Client: A leucine stands out amid the charged side chains of one helix in my target, a protein annotated as "plasmid stabilization system". What does that surface want from a nanobody?

The target sequence is: MKFYFHPQAREELEQAIQFYKSQQAGLEKRFLEAVDDAITRVCRNPLIYRKIDESARKCRLLHFPYAVIFRLASEQIEIVAIMHIRRQPDYWKNRK

The starting nanobody is: QVQLQESGGGLVQAGGSLRLSCAASGRTDNLKGMGWYRQAPGKERELVATIILRIFTLYADSVRGRFTIARDNAKNTVYLQMNSLNPEDTAVYYCNAKDRGESPGDSPEYWGQGTQVTVSS

Folding the sequences together gives this model.
């Protein structure tokens, strides 16, 4: 299944990459691989992830304190947020 | 199931430029990343540049600002524009593609045959 990023989700991913790069060289690559793994799992079988509101669903990353927030829209996956799990759980809900 | 066809290598003077290309064919629907690695004689293969999630690029520190990776998704082709080349860039350059696989934990990789880049002083 195809996917695309909401612009604000892309910004969040870019910010997280810069953070992990500043913490340790190579850590940003591991983070990106974890995001890619999560998106791969979502694209393979999106309906196994329970809805967390009217349309959005959540998939946690392996090894990092982030989740992918996504919606199913017209046979595609919209990545709504790359959310740190300690953030306010609904800050992304007005992204369209 | 995926075949990678590389081109664009060669001999170039220091300060010059080359553009590598790698066309992917076969079952490309599940590709999650494409990029370039290089291996100089007596050294380990190292990442040069990769593009993942269709939009995020990672570069080795040694090439940042000089090399640019781009992907043409319609053609399943990835390009490496190499500018300001120096003799330390001399290596065999390999195209790499990573497949999502069909099962958890299954993430096949595909490699091109390699193309030689030689930078003379």
């Amino acid at each position: 299944m195809k996917f695309y990023f909401h612009p604000q989700a892309r910004e969040e991913l870019e910010q997280a990459i810069q953070f992990y790069k500043s913490q340790q060289a190579g850590l940003e690559k591991r983070f990106l691989e974890a995001v890619d793994d999560a998106i791969t799992r979502v694209c393979r079988n999106p309906l196994i992830y329970r809805k967390i509101d009217e349309s959005a669903r959540k998939c946690r990353l392996l090894h990092f304190p982030y989740a992918v927030i996504f919606r199913l829209a017209s046979e595609q996956i919209e990545i709504v947020a790359i959310m740190h799990i300690r953030r306010q759980p609904d800050y992304w809900k007005n992204r369209k | 199931q995926v075949q990678l066809q590389e081109s664009g290598g060669g001999l170039v003077q220091a300060g010059g430029s080359l553009r590598l290309s790698c066309a992917a064919s076969g079952r490309t629907d599940n590709l999650k990343g494409m990029g370039w690695y290089r291996q100089a004689p007596g050294k380990e293969r190292e990442l040069v540049a990769t593009i993942i999630l269709r939009i995020f690029t990672l570069y080795a520190d040694s090439v940042r600002g000089r090399f640019t990776i781009a992907r043409d998704n319609a053609k399943n082709t990835v390009y490496l524009q190499m500018n300001s080349l120096n003799p330390e860039d001399t290596a065999v350059y390999y195209c790499n593609a990573k497949d999502r696989g069909e099962s958890p934990g299954d993430s096949p990789e595909y490699w091109g045959q390699g193309t030689q880049v030689t930078v003379s002083s």

Consultant: The structures and binding outcomes we discuss all come from a predictive model, and none is measured. Residues are numbered sequentially along each chain, without an antibody scheme. Each candidate makes replacements in the baseline, the best nanobody so far, and is compared with it.

Client: What happens with tyrosine in place of Arg54 in CDR2 and aspartate in place of Glu102 in CDR3?

Consultant: By the model, that candidate is about as likely to bind as the start. Neither can be placed reliably on the target, so there are no contacts to interpret. The start remains the baseline.

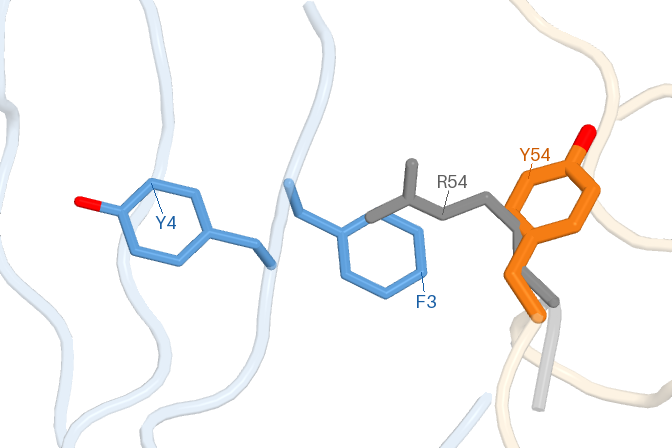
Tyrosine in place of Arg54 is shown with target Phe3 and Tyr4, the old side chain gray, the new one orange and target residues blue. These views use one predicted model apiece and draw its polar contacts as dashes; the text counts only contacts that most of the models share.

Client: And valine in place of Leu53 with proline in place of Leu58, both in CDR2?

Consultant: The model makes it less likely to bind. Proline restricts the backbone and might distort the loop, but with the binding position still uncertain, contacts offer no explanation.

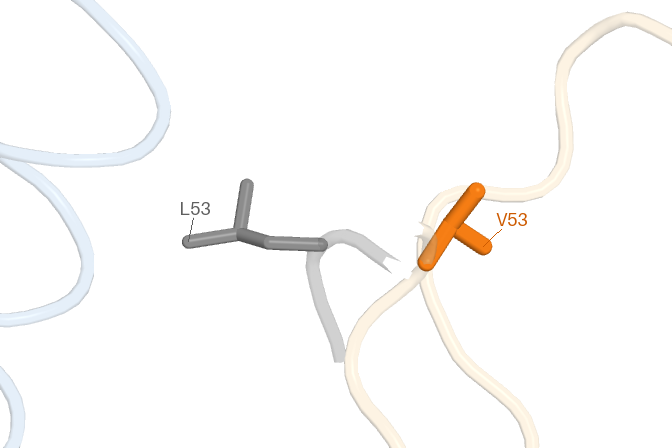
Valine in place of Leu53 is shown with the old binder overlaid on the new pose.

Client: What about methionine in place of Ile52 in CDR2 and valine in place of Lys98 in CDR3?

Consultant: That is far more likely to bind, by the model, and becomes the baseline. The nanobody now has a well-defined position, with Met52 lying against target Lys29, Leu32 and Glu33, and Val98 against target Glu33. Flexible, nonpolar methionine plausibly suits the leucine and the hydrocarbon stems of its charged neighbours, though either replacement could be responsible.

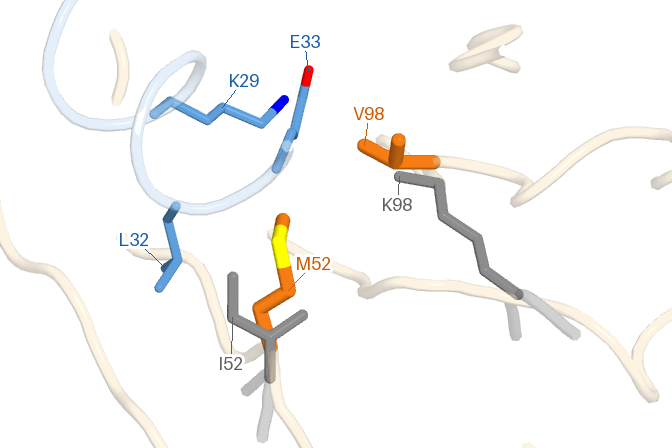
Methionine in place of Ile52 and valine in place of Lys98 appear with target Lys29, Leu32 and Glu33.

Client: How about arginine in place of Lys32 in CDR1 and aspartate in place of Ile55 in CDR2?

Consultant: Binding is predicted to be far more likely, and both carry forward. The lysine touches target Asp36 and hydrogen-bonds to the Glu33 backbone. Arginine contacts both, adds target Asp37, and forms salt bridges with the two aspartates, which its broad charged tip seems suited to span. Binder Asp55 grazes target Arg10, where isoleucine has no steady partner, so it may contribute too.

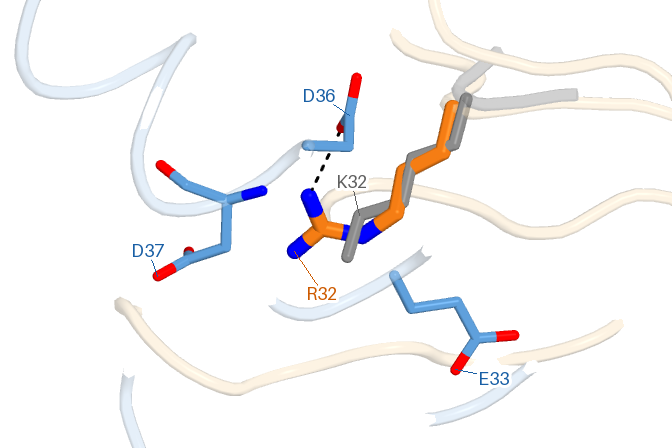
Arginine in place of Lys32 is shown with target Glu33, Asp36 and Asp37.

Client: Valine in place of Arg54, with proline in place of Arg100 in CDR3?

Consultant: This candidate is far less likely to bind, by the model. Binder Arg54 gives up its hydrogen bond to the target's Phe3 backbone, and Arg100 its salt bridge to target Asp36 and hydrogen bond to Thr40. Valine meets target Phe3, Phe5 and Leu13, proline meets Asp37 and Thr40, and new backbone hydrogen bonds form, but these apparently cannot compensate.

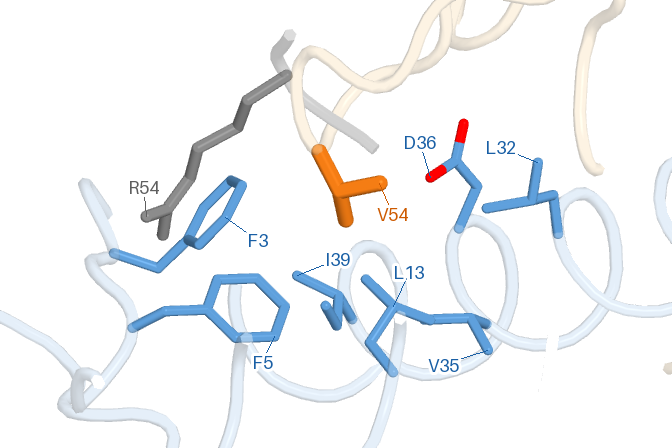
Valine in place of Arg54 appears with target Phe3, Phe5 and Leu13, the old binder overlaid on the new pose.

Client: What of aspartate in place of Leu58 and lysine in place of Glu109 in CDR3?

Consultant: The model rates it far less likely to bind. Binder Leu58 nestles among target Ile17, Glu28, Lys29 and Leu32, whereas aspartate loses that packing and brings negative charge near Glu28. Binder Glu109 pairs with target Lys29, while lysine finds no stable partner. Either change of charge could be costly.

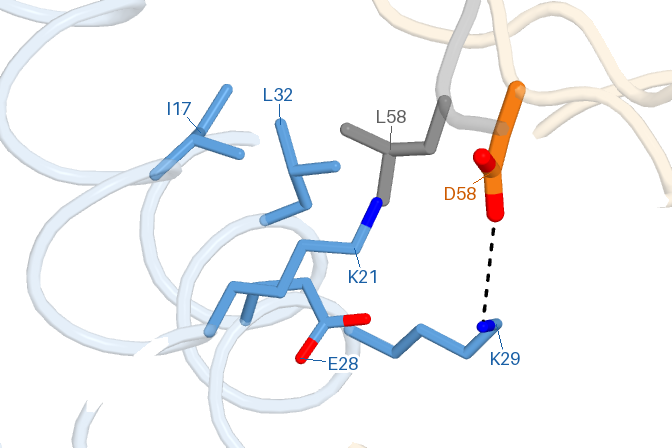
Aspartate in place of Leu58 is shown with target Ile17, Glu28, Lys29 and Leu32.

Client: And proline in place of Arg32 with lysine in place of Arg54?

Consultant: It is less likely to bind, by the model. Proline touches only target Asp36 and forms neither of arginine's salt bridges. Lysine preserves the packing and backbone hydrogen bond at target Phe3, so I suspect the proline.

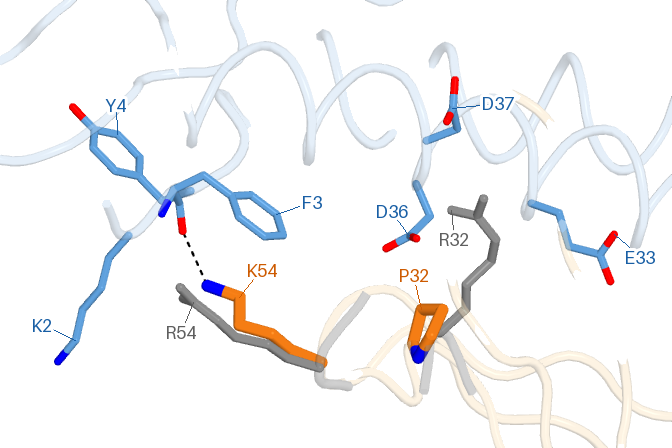
Proline in place of Arg32 and lysine in place of Arg54 appear with target Phe3, Glu33, Asp36 and Asp37.

Client: Arginine in place of Met52 and glutamine in place of Arg100?

Consultant: Predicted binding becomes less likely. Binder Arg52 gains salt bridges to target Glu33 and Asp36 but packs only against Leu32. Glutamine touches target Thr40 and Arg44 without the former bridge to Asp36 or hydrogen bond to Thr40. New charge pairs apparently need not repay the contacts they displace.

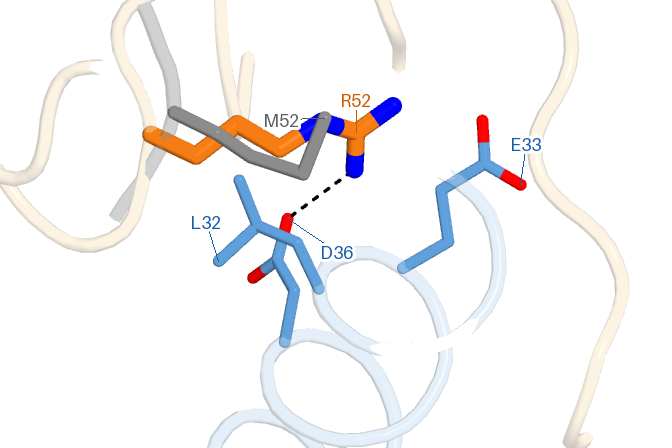
Arginine in place of Met52 is shown with target Leu32, Glu33 and Asp36.

Client: What about asparagine in place of Leu53 and tryptophan in place of Asp55?

Consultant: By the model, that is far less likely to bind. Tryptophan spreads over target Phe3, Phe5, Leu13, Leu32 and their neighbours, where aspartate only skims Arg10. But asparagine loses leucine's hold on target Phe3 and Leu32, and binder Arg54 leaves Phe3 too. The large ring may win its contacts by displacing the rest of the loop.

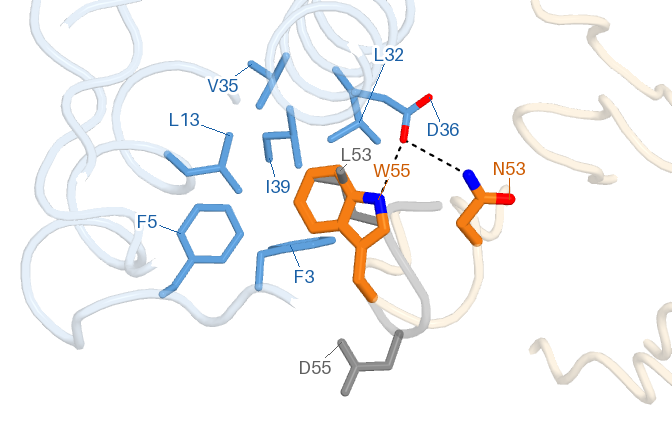
Tryptophan in place of Asp55 and asparagine in place of Leu53 appear with target Phe3, Phe5, Leu13, Leu32 and Asp36.

Client: Within CDR3, leucine in place of Arg100 and leucine in place of Gly105?

Consultant: The model finds this candidate less likely to bind. Binder Leu100 touches target Asp36 but cannot pair with its charge. Binder Leu105 reaches target His63, while glycine's backbone hydrogen bond to target Asp37 disappears, as does binder Arg32's bridge to that residue. This acidic patch seems to prefer polar partners.

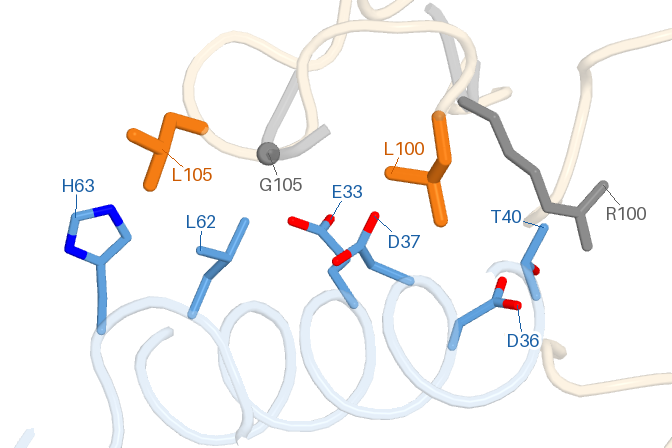
Leucines in place of Arg100 and Gly105 appear with target Asp36, Asp37, Thr40 and His63.

Client: Within CDR2, alanine in place of Thr57 and isoleucine in place of Leu58?

Consultant: That is more likely to bind, by the model, and both join the baseline. The contacts don't explain why. Neither threonine nor alanine steadily touches the target, and isoleucine, like leucine, meets target Ile17, Glu28, Lys29 and Leu32. A subtle change in fit or loop shape is possible.

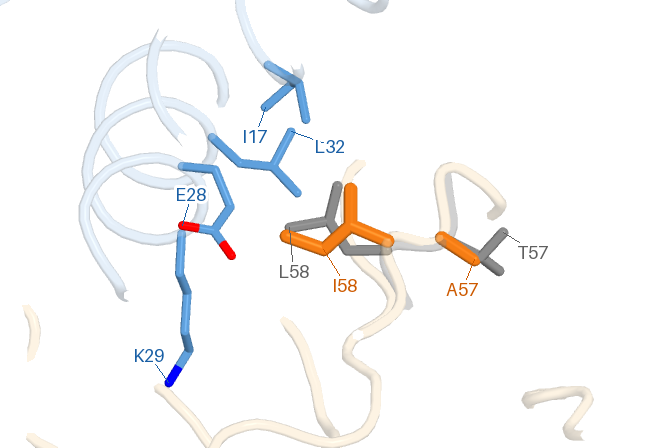
Isoleucine in place of Leu58 and alanine in place of Thr57 appear with target Ile17, Glu28, Lys29 and Leu32.

Client: How about tryptophan in place of Arg54 and tyrosine in place of Asp55?

Consultant: Binding is far less likely in the prediction. In this baseline, Arg54 hydrogen-bonds to the target's Phe3 backbone and Asp55 forms a salt bridge with target Arg10. The aromatic replacements merely brush those partners, suggesting that bulk is a poor substitute for these polar links.

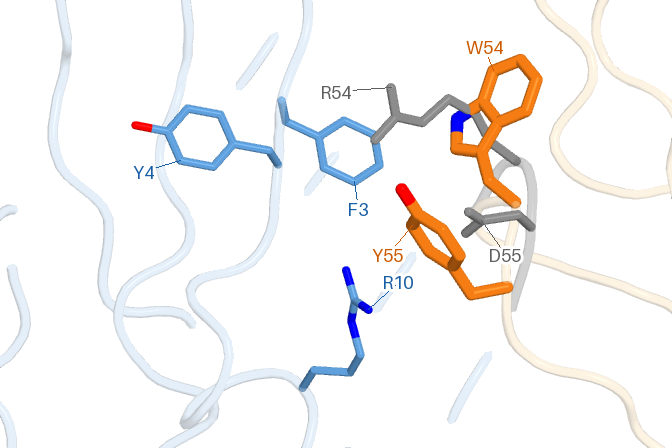
Tryptophan in place of Arg54 and tyrosine in place of Asp55 appear with target Phe3, Tyr4 and Arg10.

Client: Phenylalanine in place of Met52, with leucine in place of Ile58?

Consultant: The model judges it far less likely to bind. Phenylalanine keeps methionine's target partners, but leucine now misses target Glu28 and Lys29, and binder Arg54 stops packing against target Phe3. Since leucine makes those contacts in an earlier baseline, the rigid ring may be shifting the loop.

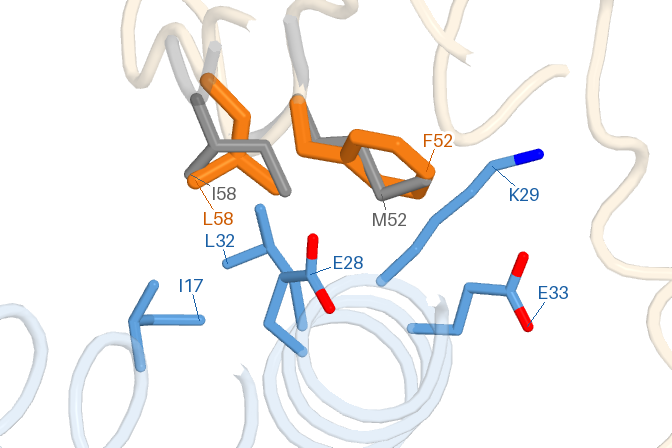
Leucine in place of Ile58 and phenylalanine in place of Met52 appear with target Ile17, Glu28, Lys29, Leu32 and Glu33.

Client: And lysine in place of Met52 with glutamine in place of Arg100?

Consultant: It is far less likely to bind, by the model, and no longer has a reliable position on the target. There are no new contacts to read. I infer that losing both methionine's fit around target Leu32 and arginine's bonds to target Asp36 and Thr40 is too much.

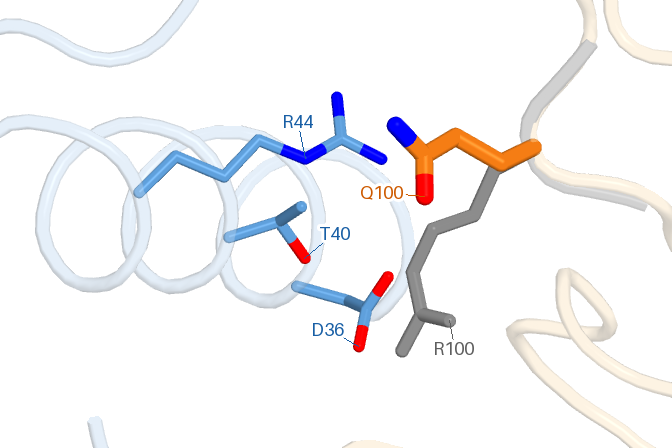
Glutamine in place of Arg100 appears with target Asp36, Thr40 and Arg44, the candidate overlaid on the baseline's pose.

Client: What of phenylalanine in place of Met52 with aspartate in place of Glu109?

Consultant: That pairing is predicted to be far less likely to bind. Phenylalanine keeps target Leu32 and Glu33 but loses Lys29. Glutamate bridges to target Lys29 and Arg30, while the shorter aspartate reaches only Lys29. Both candidates with Phe52 fare badly, though neither isolates it.

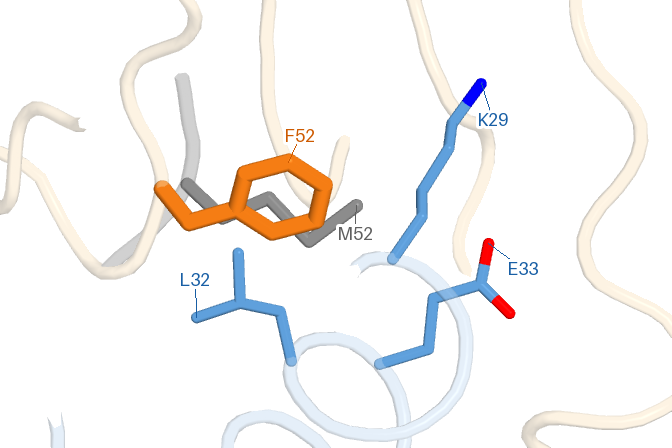
Phenylalanine in place of Met52 is shown with target Lys29, Leu32 and Glu33.

Client: Alanine in place of Thr50 in CDR2 and leucine in place of Pro104 in CDR3?

Consultant: The modelled likelihood of binding is essentially unchanged, so the baseline stays. Alanine rests against target Lys29, which threonine only grazes. Leucine trades proline's faint contacts with target Asp37 and Leu62 for Arg41, while binder Val98 loses target Glu33. Gains and losses may cancel.

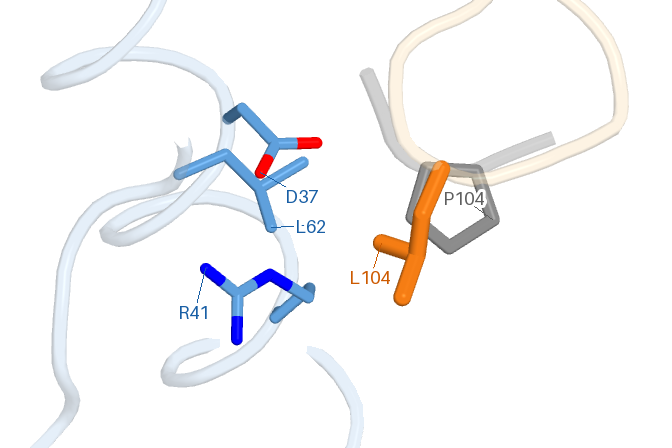
Leucine in place of Pro104 is shown with target Asp37, Arg41 and Leu62.

Client: How about phenylalanine in place of Arg32 and aspartate in place of Glu109?

Consultant: By the model, this candidate is far less likely to bind. The ring still touches target Glu33 and Asp36 but cannot form arginine's salt bridges to Asp36 and Asp37. Binder Asp109 again misses target Arg30, and CDR2 loses some packing. Both replacements remove charge pairs, so both may matter.

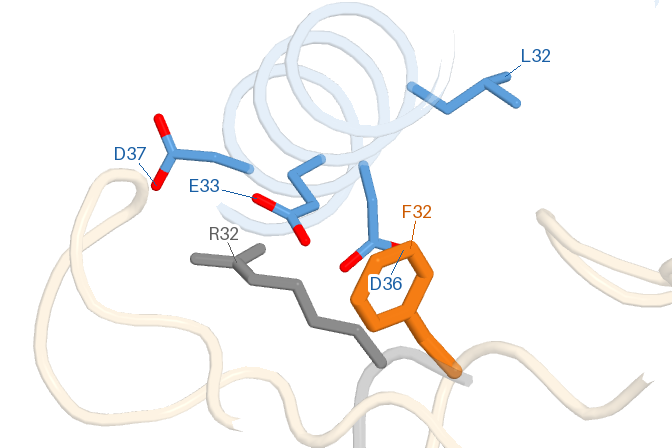
Phenylalanine in place of Arg32 is shown with target Leu32, Glu33, Asp36 and Asp37.

Client: And lysine in place of Arg54 with glycine in place of Tyr59, both in CDR2?

Consultant: The model considers it about as likely to bind, and the baseline stands. Lysine keeps arginine's packing and hydrogen bond at target Phe3. Glycine retains the backbone hydrogen bond to target Lys21, which presumably needs no tyrosine ring.

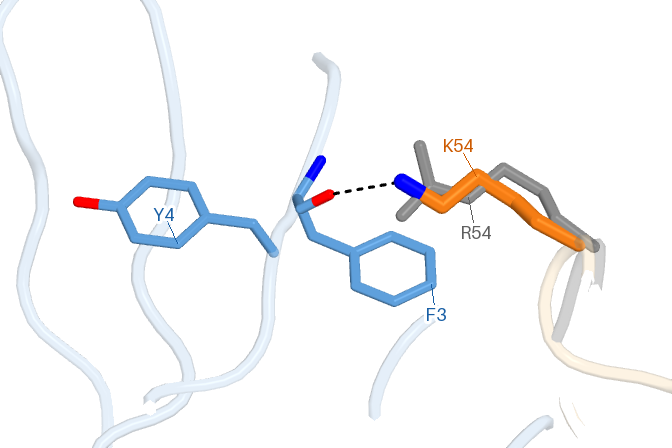
Lysine in place of Arg54 is shown with target Phe3 and Tyr4.

Client: Which design comes out best overall?

Consultant: The current baseline, carrying Arg32, Met52, Asp55, Ala57, Ile58 and Val98. By the model, it is far more likely to bind than the start, and its interface is predicted with confidence.

Its sequence is: QVQLQESGGGLVQAGGSLRLSCAASGRTDNLRGMGWYRQAPGKERELVATIMLRDFAIYADSVRGRFTIARDNAKNTVYLQMNSLNPEDTAVYYCNAVDRGESPGDSPEYWGQGTQVTVSS

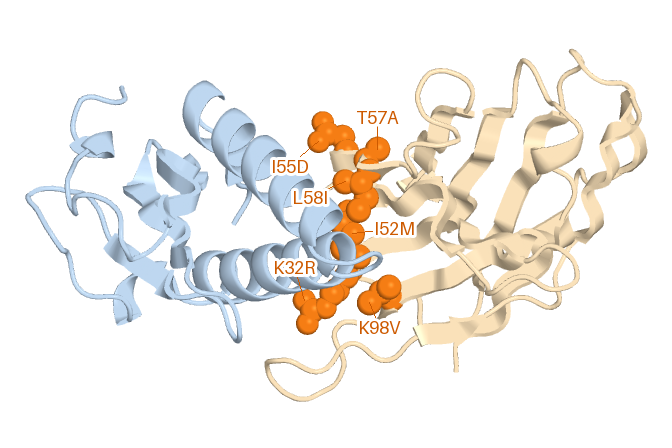
The whole final complex shows the target in pale blue, the binder in pale orange and side chains that differ from the start as orange spheres.

Client: So what does this target want from a binder?

Consultant: The predictions favor a nonpolar centre flanked by matched charges. Binder Met52, Leu53, Phe56 and Ile58 surround target Leu32, with Val98 against the neighbouring Glu33. Binder Arg32 pairs with target Asp36 and Asp37, and Arg100 with Asp36. The binder's acids meet the target's bases, Asp55 with Arg10, Asp61 with Lys21, and the longer Glu109 with Lys29 and Arg30. At binder position 54, arginine or lysine can hydrogen-bond to the target's Phe3 backbone.

On the binder, the predictions favor avoiding charge or an aromatic ring at 52, an acid at 58, large aromatics at 54 and 55, uncharged residues at 32 and 100, and a shorter or positive side chain at 109. Because the replacements come in pairs, each preference remains an inference.